The starting design is a 77-residue minibinder of three helices, modelled against a transmembrane secretion effector from Bacillaceae. Its first helix lies across the target's strands, its second meets a target helix, and its third touches both surfaces. All structures and binding effects here are computed, not measured.

Target: MQKKIHIFIEYKIAAGKEQRYRQLMEETAQALDALGASSFQWLEAVDQDRLYVEMFELESLSVYHTVKEARRSKNHPVFGKLDECLEGGLDHLHCWGFVSKNDELEEKLGGT

Starting binder: PSPEEAAEAAGRFQRVMFFGLMLLAQAGFDELVERNYDALSRMIREAAREVAADDERFEEIMERSFEEILDYLAENP

Backbone model:
């Protein structure tokens, strides 16, 4: 039942907030690591200004729900600081969790 | 939903779907995904238009589209 959850987070940073946002991301990544995140990647979109993506893995669905709630919480002592930087605030932080479908595909391919 | 909200939802849908393809490629299916990329991209763009028309169905359309992609890949090794 403990399936690894692959996380995709995206948001836009408000104009003029990029330097502050980048300063906050060191402690944001550390807080995610402390919550059990692994394989963290921080990406900037090539063709859309100020669009950023975070990707990482979490160990379970319950940890995913905890992290998703925390990432959108204005009162969280670390993650809440991003509210001032995001275009539209933390309400515009979009978060998706994925479980692997590799086993299903292997079955469809006949166990290649 | 406004035209801007519809376009934003469709763009987000495409990025999430391509993230799913990336996960599949990283799990060892990179050549299968690459061989079928044009078809998969077309399927994703068509589904994104459905999301643009009714973004409340975002998650429903996403789940259906991943299932269709898996079926397509299994039929086109």
């Amino acid at each position: 039942m403990q399936k690894k959850i692959h996380i995709f987070i995206e948001y836009k940073i408000a104009a003029g907030k990029e330097q502050r946002y980048r300063q906050l991301m060191e402690e944001t990544a550390q807080a995610l690591d402390a919550l059990g995140a692994s394989s963290f990647q921080w990406l900037e979109a090539v063709d859309q200004d100020r669009l950023y993506v975070e990707m990482f893995e979490l160990e379970s669905l319950s940890v995913y729900h905890t992290v998703k709630e925390a990432r959108r919480s204005k009162n969280h002592p670390v993650f809440g600081k991003l509210d001032e930087c995001l275009e539209g605030g933390l309400d515009h932080l979009h978060c998706w969790g994925f479980v692997s479908k590799n086993d299903e595909l292997e079955e469809k391919l006949g166990g290649t | 939903p406004s035209p801007e909200e519809a376009a934003e939802a469709a763009g987000r849908f495409q990025r999430v779907m391509f993230f799913g393809l990336m996960l599949l490629a990283q799990a060892g299916f990179d050549e299968l995904v690459e061989r079928n990329y044009d078809a998969l991209s077309r399927m994703i763009r068509e589904a994104a238009r459905e999301v643009a028309a009714d973004d409340e169905r975002f998650e429903e359309i996403m789940e259906r589209s991943f299932e269709e992609i898996l079926d397509y890949l299994a039929e086109n090794p």

On the strands, binder Val16 and Phe19 settle around the target's Phe8 and Phe98, while binder Arg15 pairs with target Glu10. At the target helix, binder Phe29 and Leu70 rest against Leu105. This design is the current lead as we begin.

The first variant is A27G, in helix 1, where the alanine grazes target Asn102. With this change, the binder is predicted to bind far worse. No reliable pose emerges, and so slight a contact does not explain the loss.

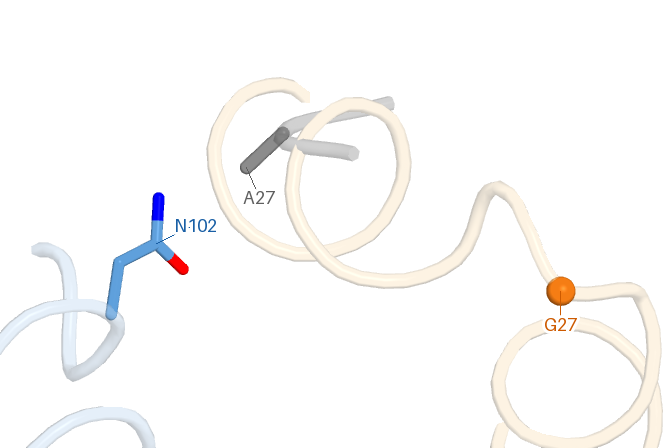
A27G overlaid on the earlier pose near target Asn102, with the old side chain gray, the new orange and target residues blue. These views use one predicted model apiece and draw its polar contacts as dashes; the text goes by what most predictions agree on, which may be fewer bonds.

F66E replaces a helix 3 ring that leans on target Phe98. The modelled complex is much less tight than the current lead's, and its geometry is uncertain. A carboxylate is probably a poor substitute for nonpolar packing here.

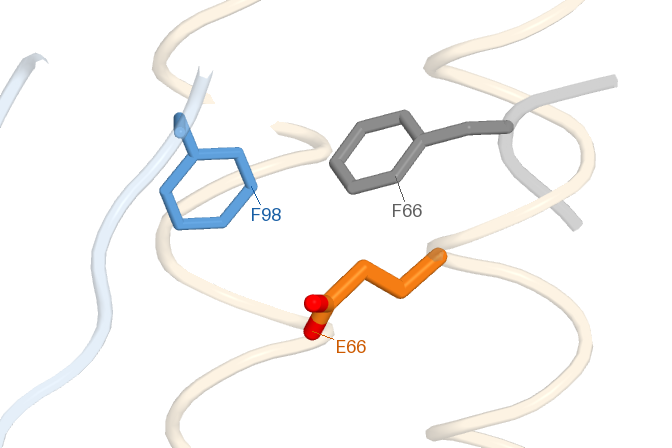
F66E overlaid on the earlier pose, with target Phe98.

G20V adds a side chain in helix 1, where glycine makes no lasting target contact. Predicted binding improves, and this becomes the current lead. Val20 sits against target Phe98, which gains a contact with binder Met62 and loses one with Leu23. The valine plausibly fills a gap beside the ring.

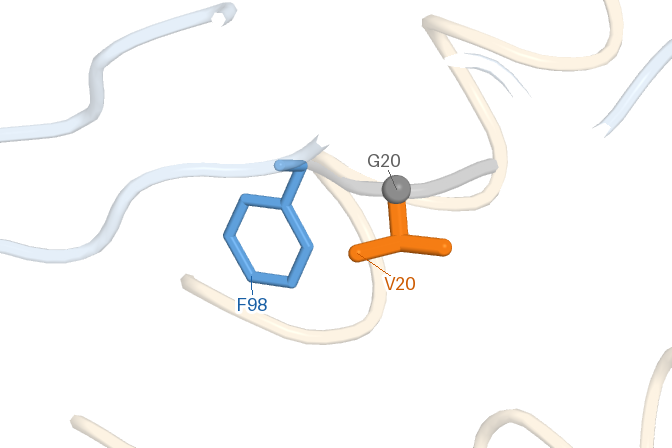
G20V with target Phe98.

With Val20 in place, F66E removes a ring that now rests on target Lys101. The binder is expected to bind far worse and cannot be placed with confidence. Having a lysine nearby apparently does not compensate for the lost packing.

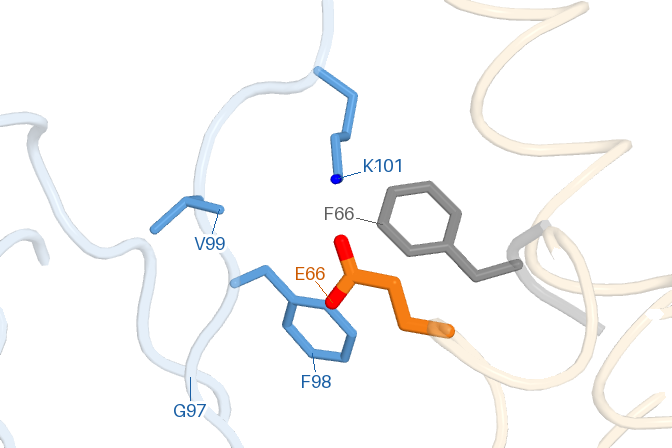
F66E overlaid on the earlier pose, with target Gly97, Phe98, Val99 and Lys101.

L23E puts an acid in helix 1 where leucine touches target His6. The computed complex is far weaker than the current lead's, with no settled arrangement. Stripping water from a charge at the edge of the aromatic patch is likely costly.

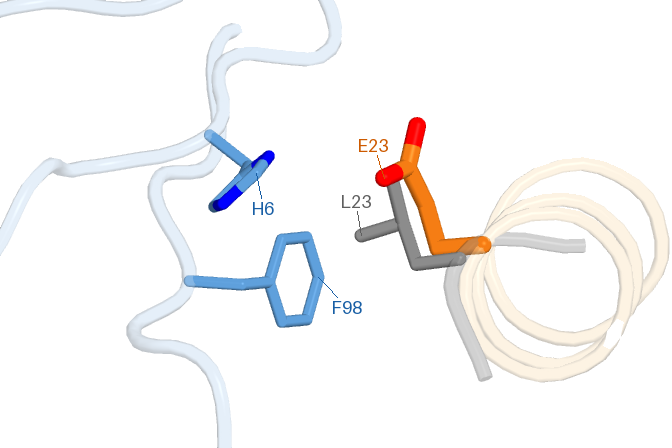
L23E with target His6 and Phe98.

L23F+E59Q enlarges that same leucine beside target His6 and neutralizes a helix 3 glutamate that brushes target Trp96. Predicted binding is badly compromised, leaving no dependable pose. The ring may be too bulky, but the two changes cannot be judged separately.

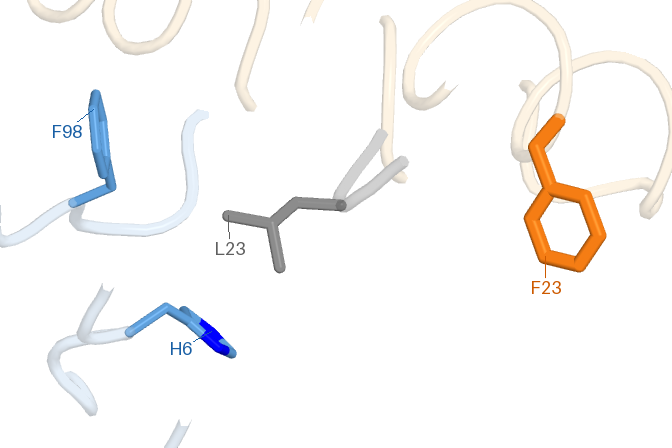
L23F overlaid on the earlier pose, with target His6 and Phe98.

P77A alters the binder's C-terminal residue, which only just reaches target Leu109. The binder is predicted to bind much worse. Its placement becomes uncertain, and that marginal contact offers no clear explanation.

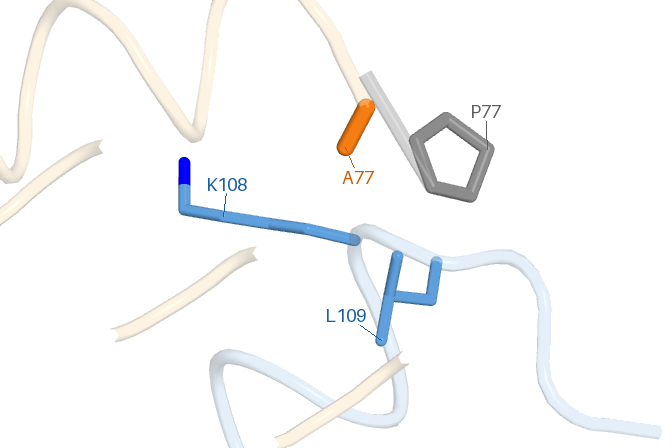
P77A overlaid on the earlier pose, with target Lys108 and Leu109.

R15V removes the helix 1 arginine that forms a salt bridge with target Glu10 and lies along Leu51. The modelled complex is far less tight than the current lead's and has no well-defined pose. Valine is short and uncharged, so the missing bridge is a likely cause.

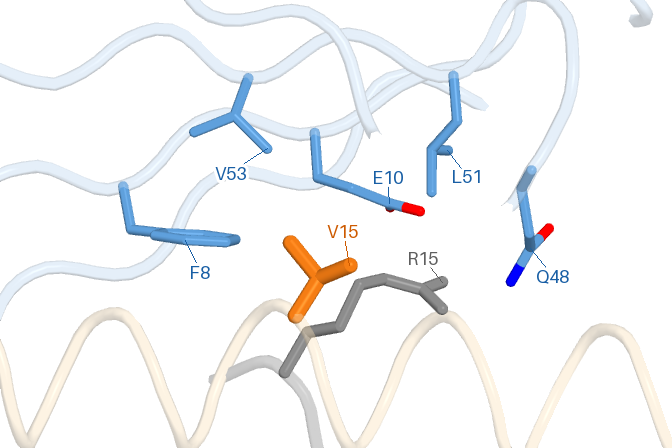
R15V with target Phe8, Glu10, Gln48, Leu51 and Val53.

R15K offers target Glu10 and Leu51 a lysine in place of that arginine. Binding is expected to suffer severely, and no trustworthy pose results. Positive charge alone seems insufficient; the site may need arginine's reach and its flat, hydrogen-bonding guanidinium group.

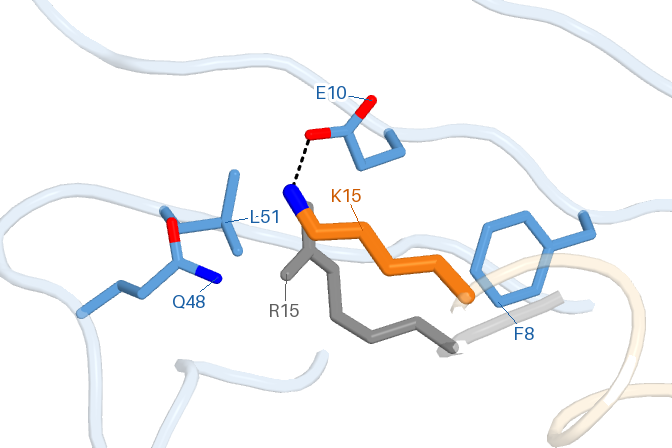
R15K with target Phe8, Glu10, Gln48 and Leu51.

A27L puts a larger side chain where alanine skims target Asn102. The binder is predicted to bind far worse, with no clear docking position. There may be too little room for leucine.

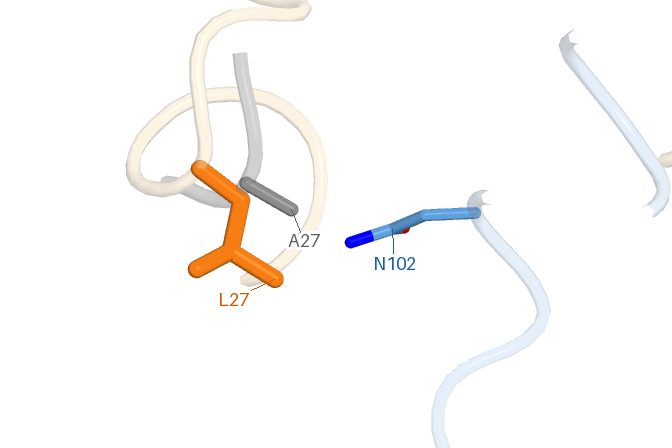
A27L overlaid on the earlier pose, with target Asn102.

A27G+D55P trims that alanine near target Asn102 and replaces a loop aspartate that has no regular target contact. The computed complex is far tighter than the current lead's, so both changes join G20V. The Gly27 backbone hydrogen-bonds to target Asn102, binder Leu70 gains a contact with target Lys108, and Pro55 stays off the interface. Glycine may allow a closer approach while proline stiffens the loop. Still, A27G alone fares badly in the starting design, and D55P is never tested alone, so neither can take the credit.

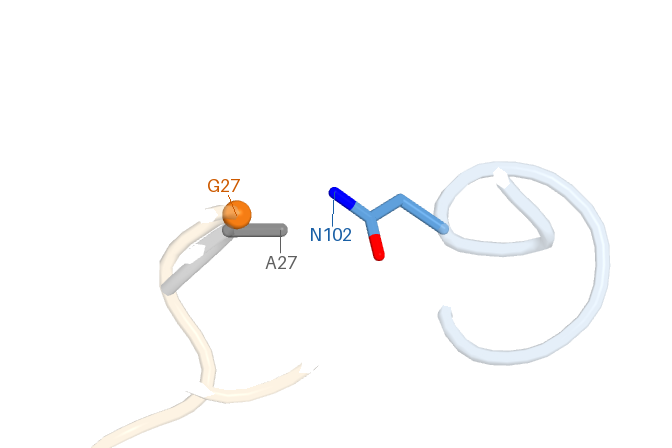
A27G with target Asn102.

On this new lead, F66E again replaces the ring lying against target Lys101. Predicted binding is severely impaired, and the pose is unresolved. The same result in three backgrounds suggests a need for nonpolar bulk, perhaps to support the binder's own fold as well.

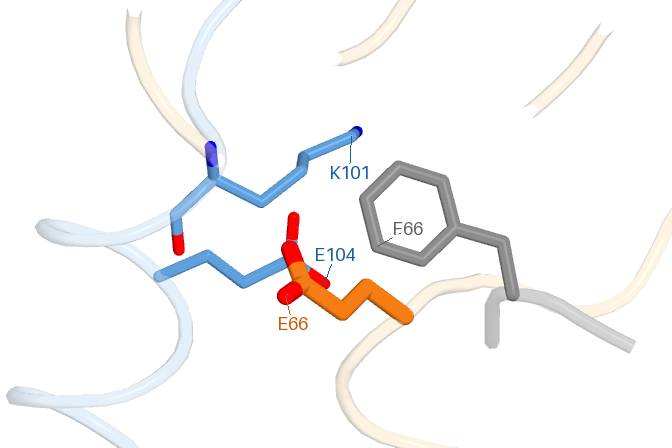
F66E overlaid on the earlier pose, with target Lys101 and Glu104.

F19Q changes the helix 1 residue nestled among target His6, Ile7, Phe8, Met55 and Phe98. The binder is expected to bind much worse and finds no convincing seat. A flexible polar amide probably cannot replace a broad ring on this largely hydrophobic surface.

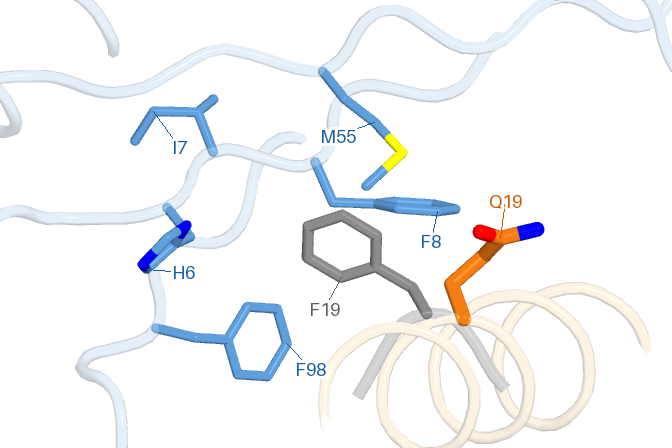
F19Q with target His6, Ile7, Phe8, Met55 and Phe98.

M62F puts a ring in helix 3 where methionine touches target Trp96 and Phe98. The modelled complex is about as tight as the current lead's, and methionine stays. Phe62 keeps only the Phe98 contact, so aromatic packing there may offset what is lost at Trp96.

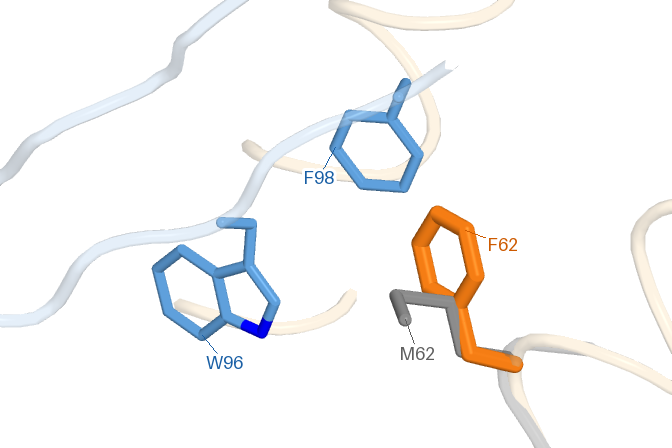
M62F with target Trp96 and Phe98.

F18E replaces a helix 1 phenylalanine that has no persistent contact with the target. Predicted binding improves, and the change is carried forward. Glu18 has no steady target partner either, so contacts do not explain the gain. A charged, helix-friendly residue may simply suit a position outside the interface.

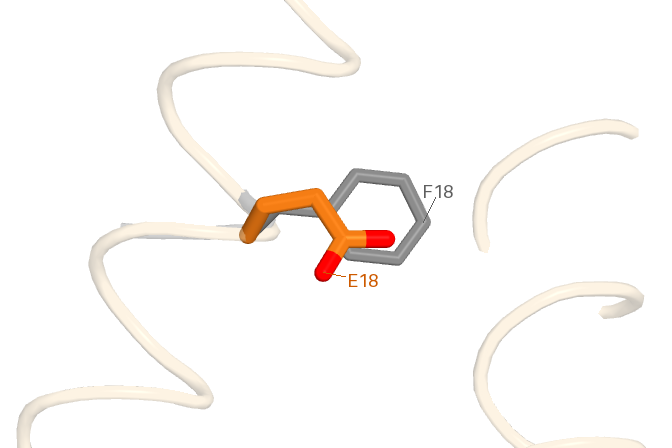
F18E, with no target residue close enough to be drawn.

V16K changes the helix 1 valine tucked between target Phe8, Trp96 and Phe98. The binder is predicted to bind far worse, without a reliable pose. Lysine would likely crowd these rings and bury a charge among them.

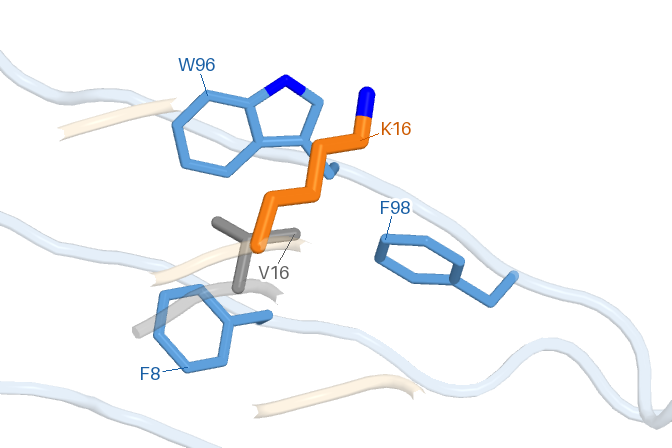
V16K with target Phe8, Trp96 and Phe98.

L73F+A74V enlarges neighboring helix 3 residues that touch target Leu105 and Lys108, respectively. The computed complex is much less tight than the current lead's. Both new residues keep the same partners, so the contacts reveal no cause. Crowding or valine's weaker helix preference could contribute, but neither change is isolated.

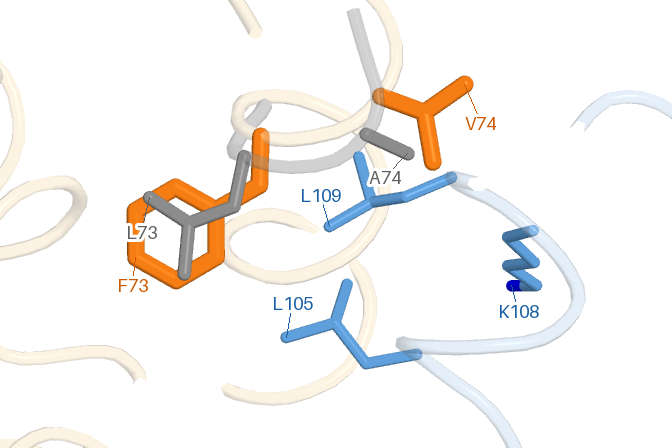
L73F+A74V with target Leu105, Lys108 and Leu109.

R15L substitutes leucine for the arginine that bridges to target Glu10 and rests on Leu51. Binding is expected to be heavily compromised. Leu15 contacts target Phe8 and Leu51, but the salt bridge is gone, and nonpolar packing apparently cannot make up for it.

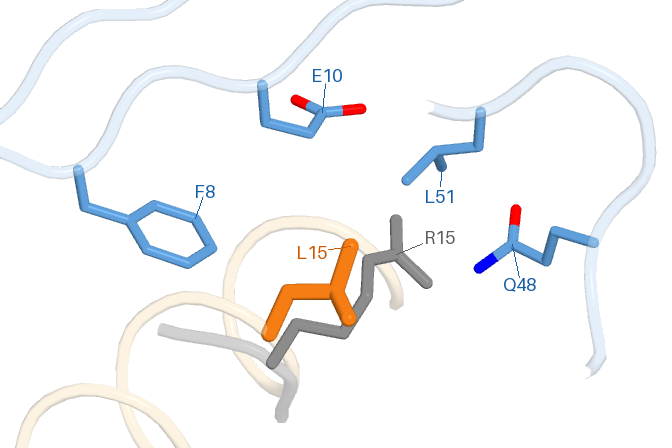
R15L with target Phe8, Glu10, Gln48 and Leu51.

The best design overall is F18E+G20V+A27G+D55P. It has a confidently modelled interface and is predicted to bind far better than the start.

Final binder: PSPEEAAEAAGRFQRVMEFVLMLLAQGGFDELVERNYDALSRMIREAAREVAADPERFEEIMERSFEEILDYLAENP

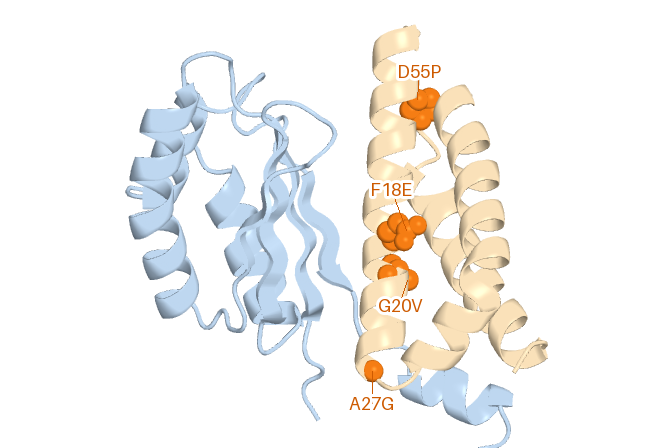
The final complex, with the target pale blue, the binder pale orange and side chains that differ from the start as orange spheres.

Against this target, the predictions favor close nonpolar cover for its Phe8, Trp96 and Phe98: compact valines at binder positions 16 and 20, an aromatic ring at 19, and methionine or phenylalanine at 62, flanked by Leu23 and Phe66. At the rim they favor arginine specifically at 15, facing target Glu10. Binder Arg12 also bridges to that glutamate in the final model, though it is never varied.

Along the target helix, binder Phe29, Leu32 and Leu70 supply packing and Asp71 pairs with target Lys108, all likewise untested, while Leu73 and Ala74 are preferred to the bulkier pair. Gly27 is favored in the company of Pro55 and Val20, and glutamate is preferred to phenylalanine at 18, off the interface. The predictions argue against charged or polar side chains at 16, 19, 23 and 66, leucine at 27, alanine in place of Pro77, and giving up Arg15, even for lysine.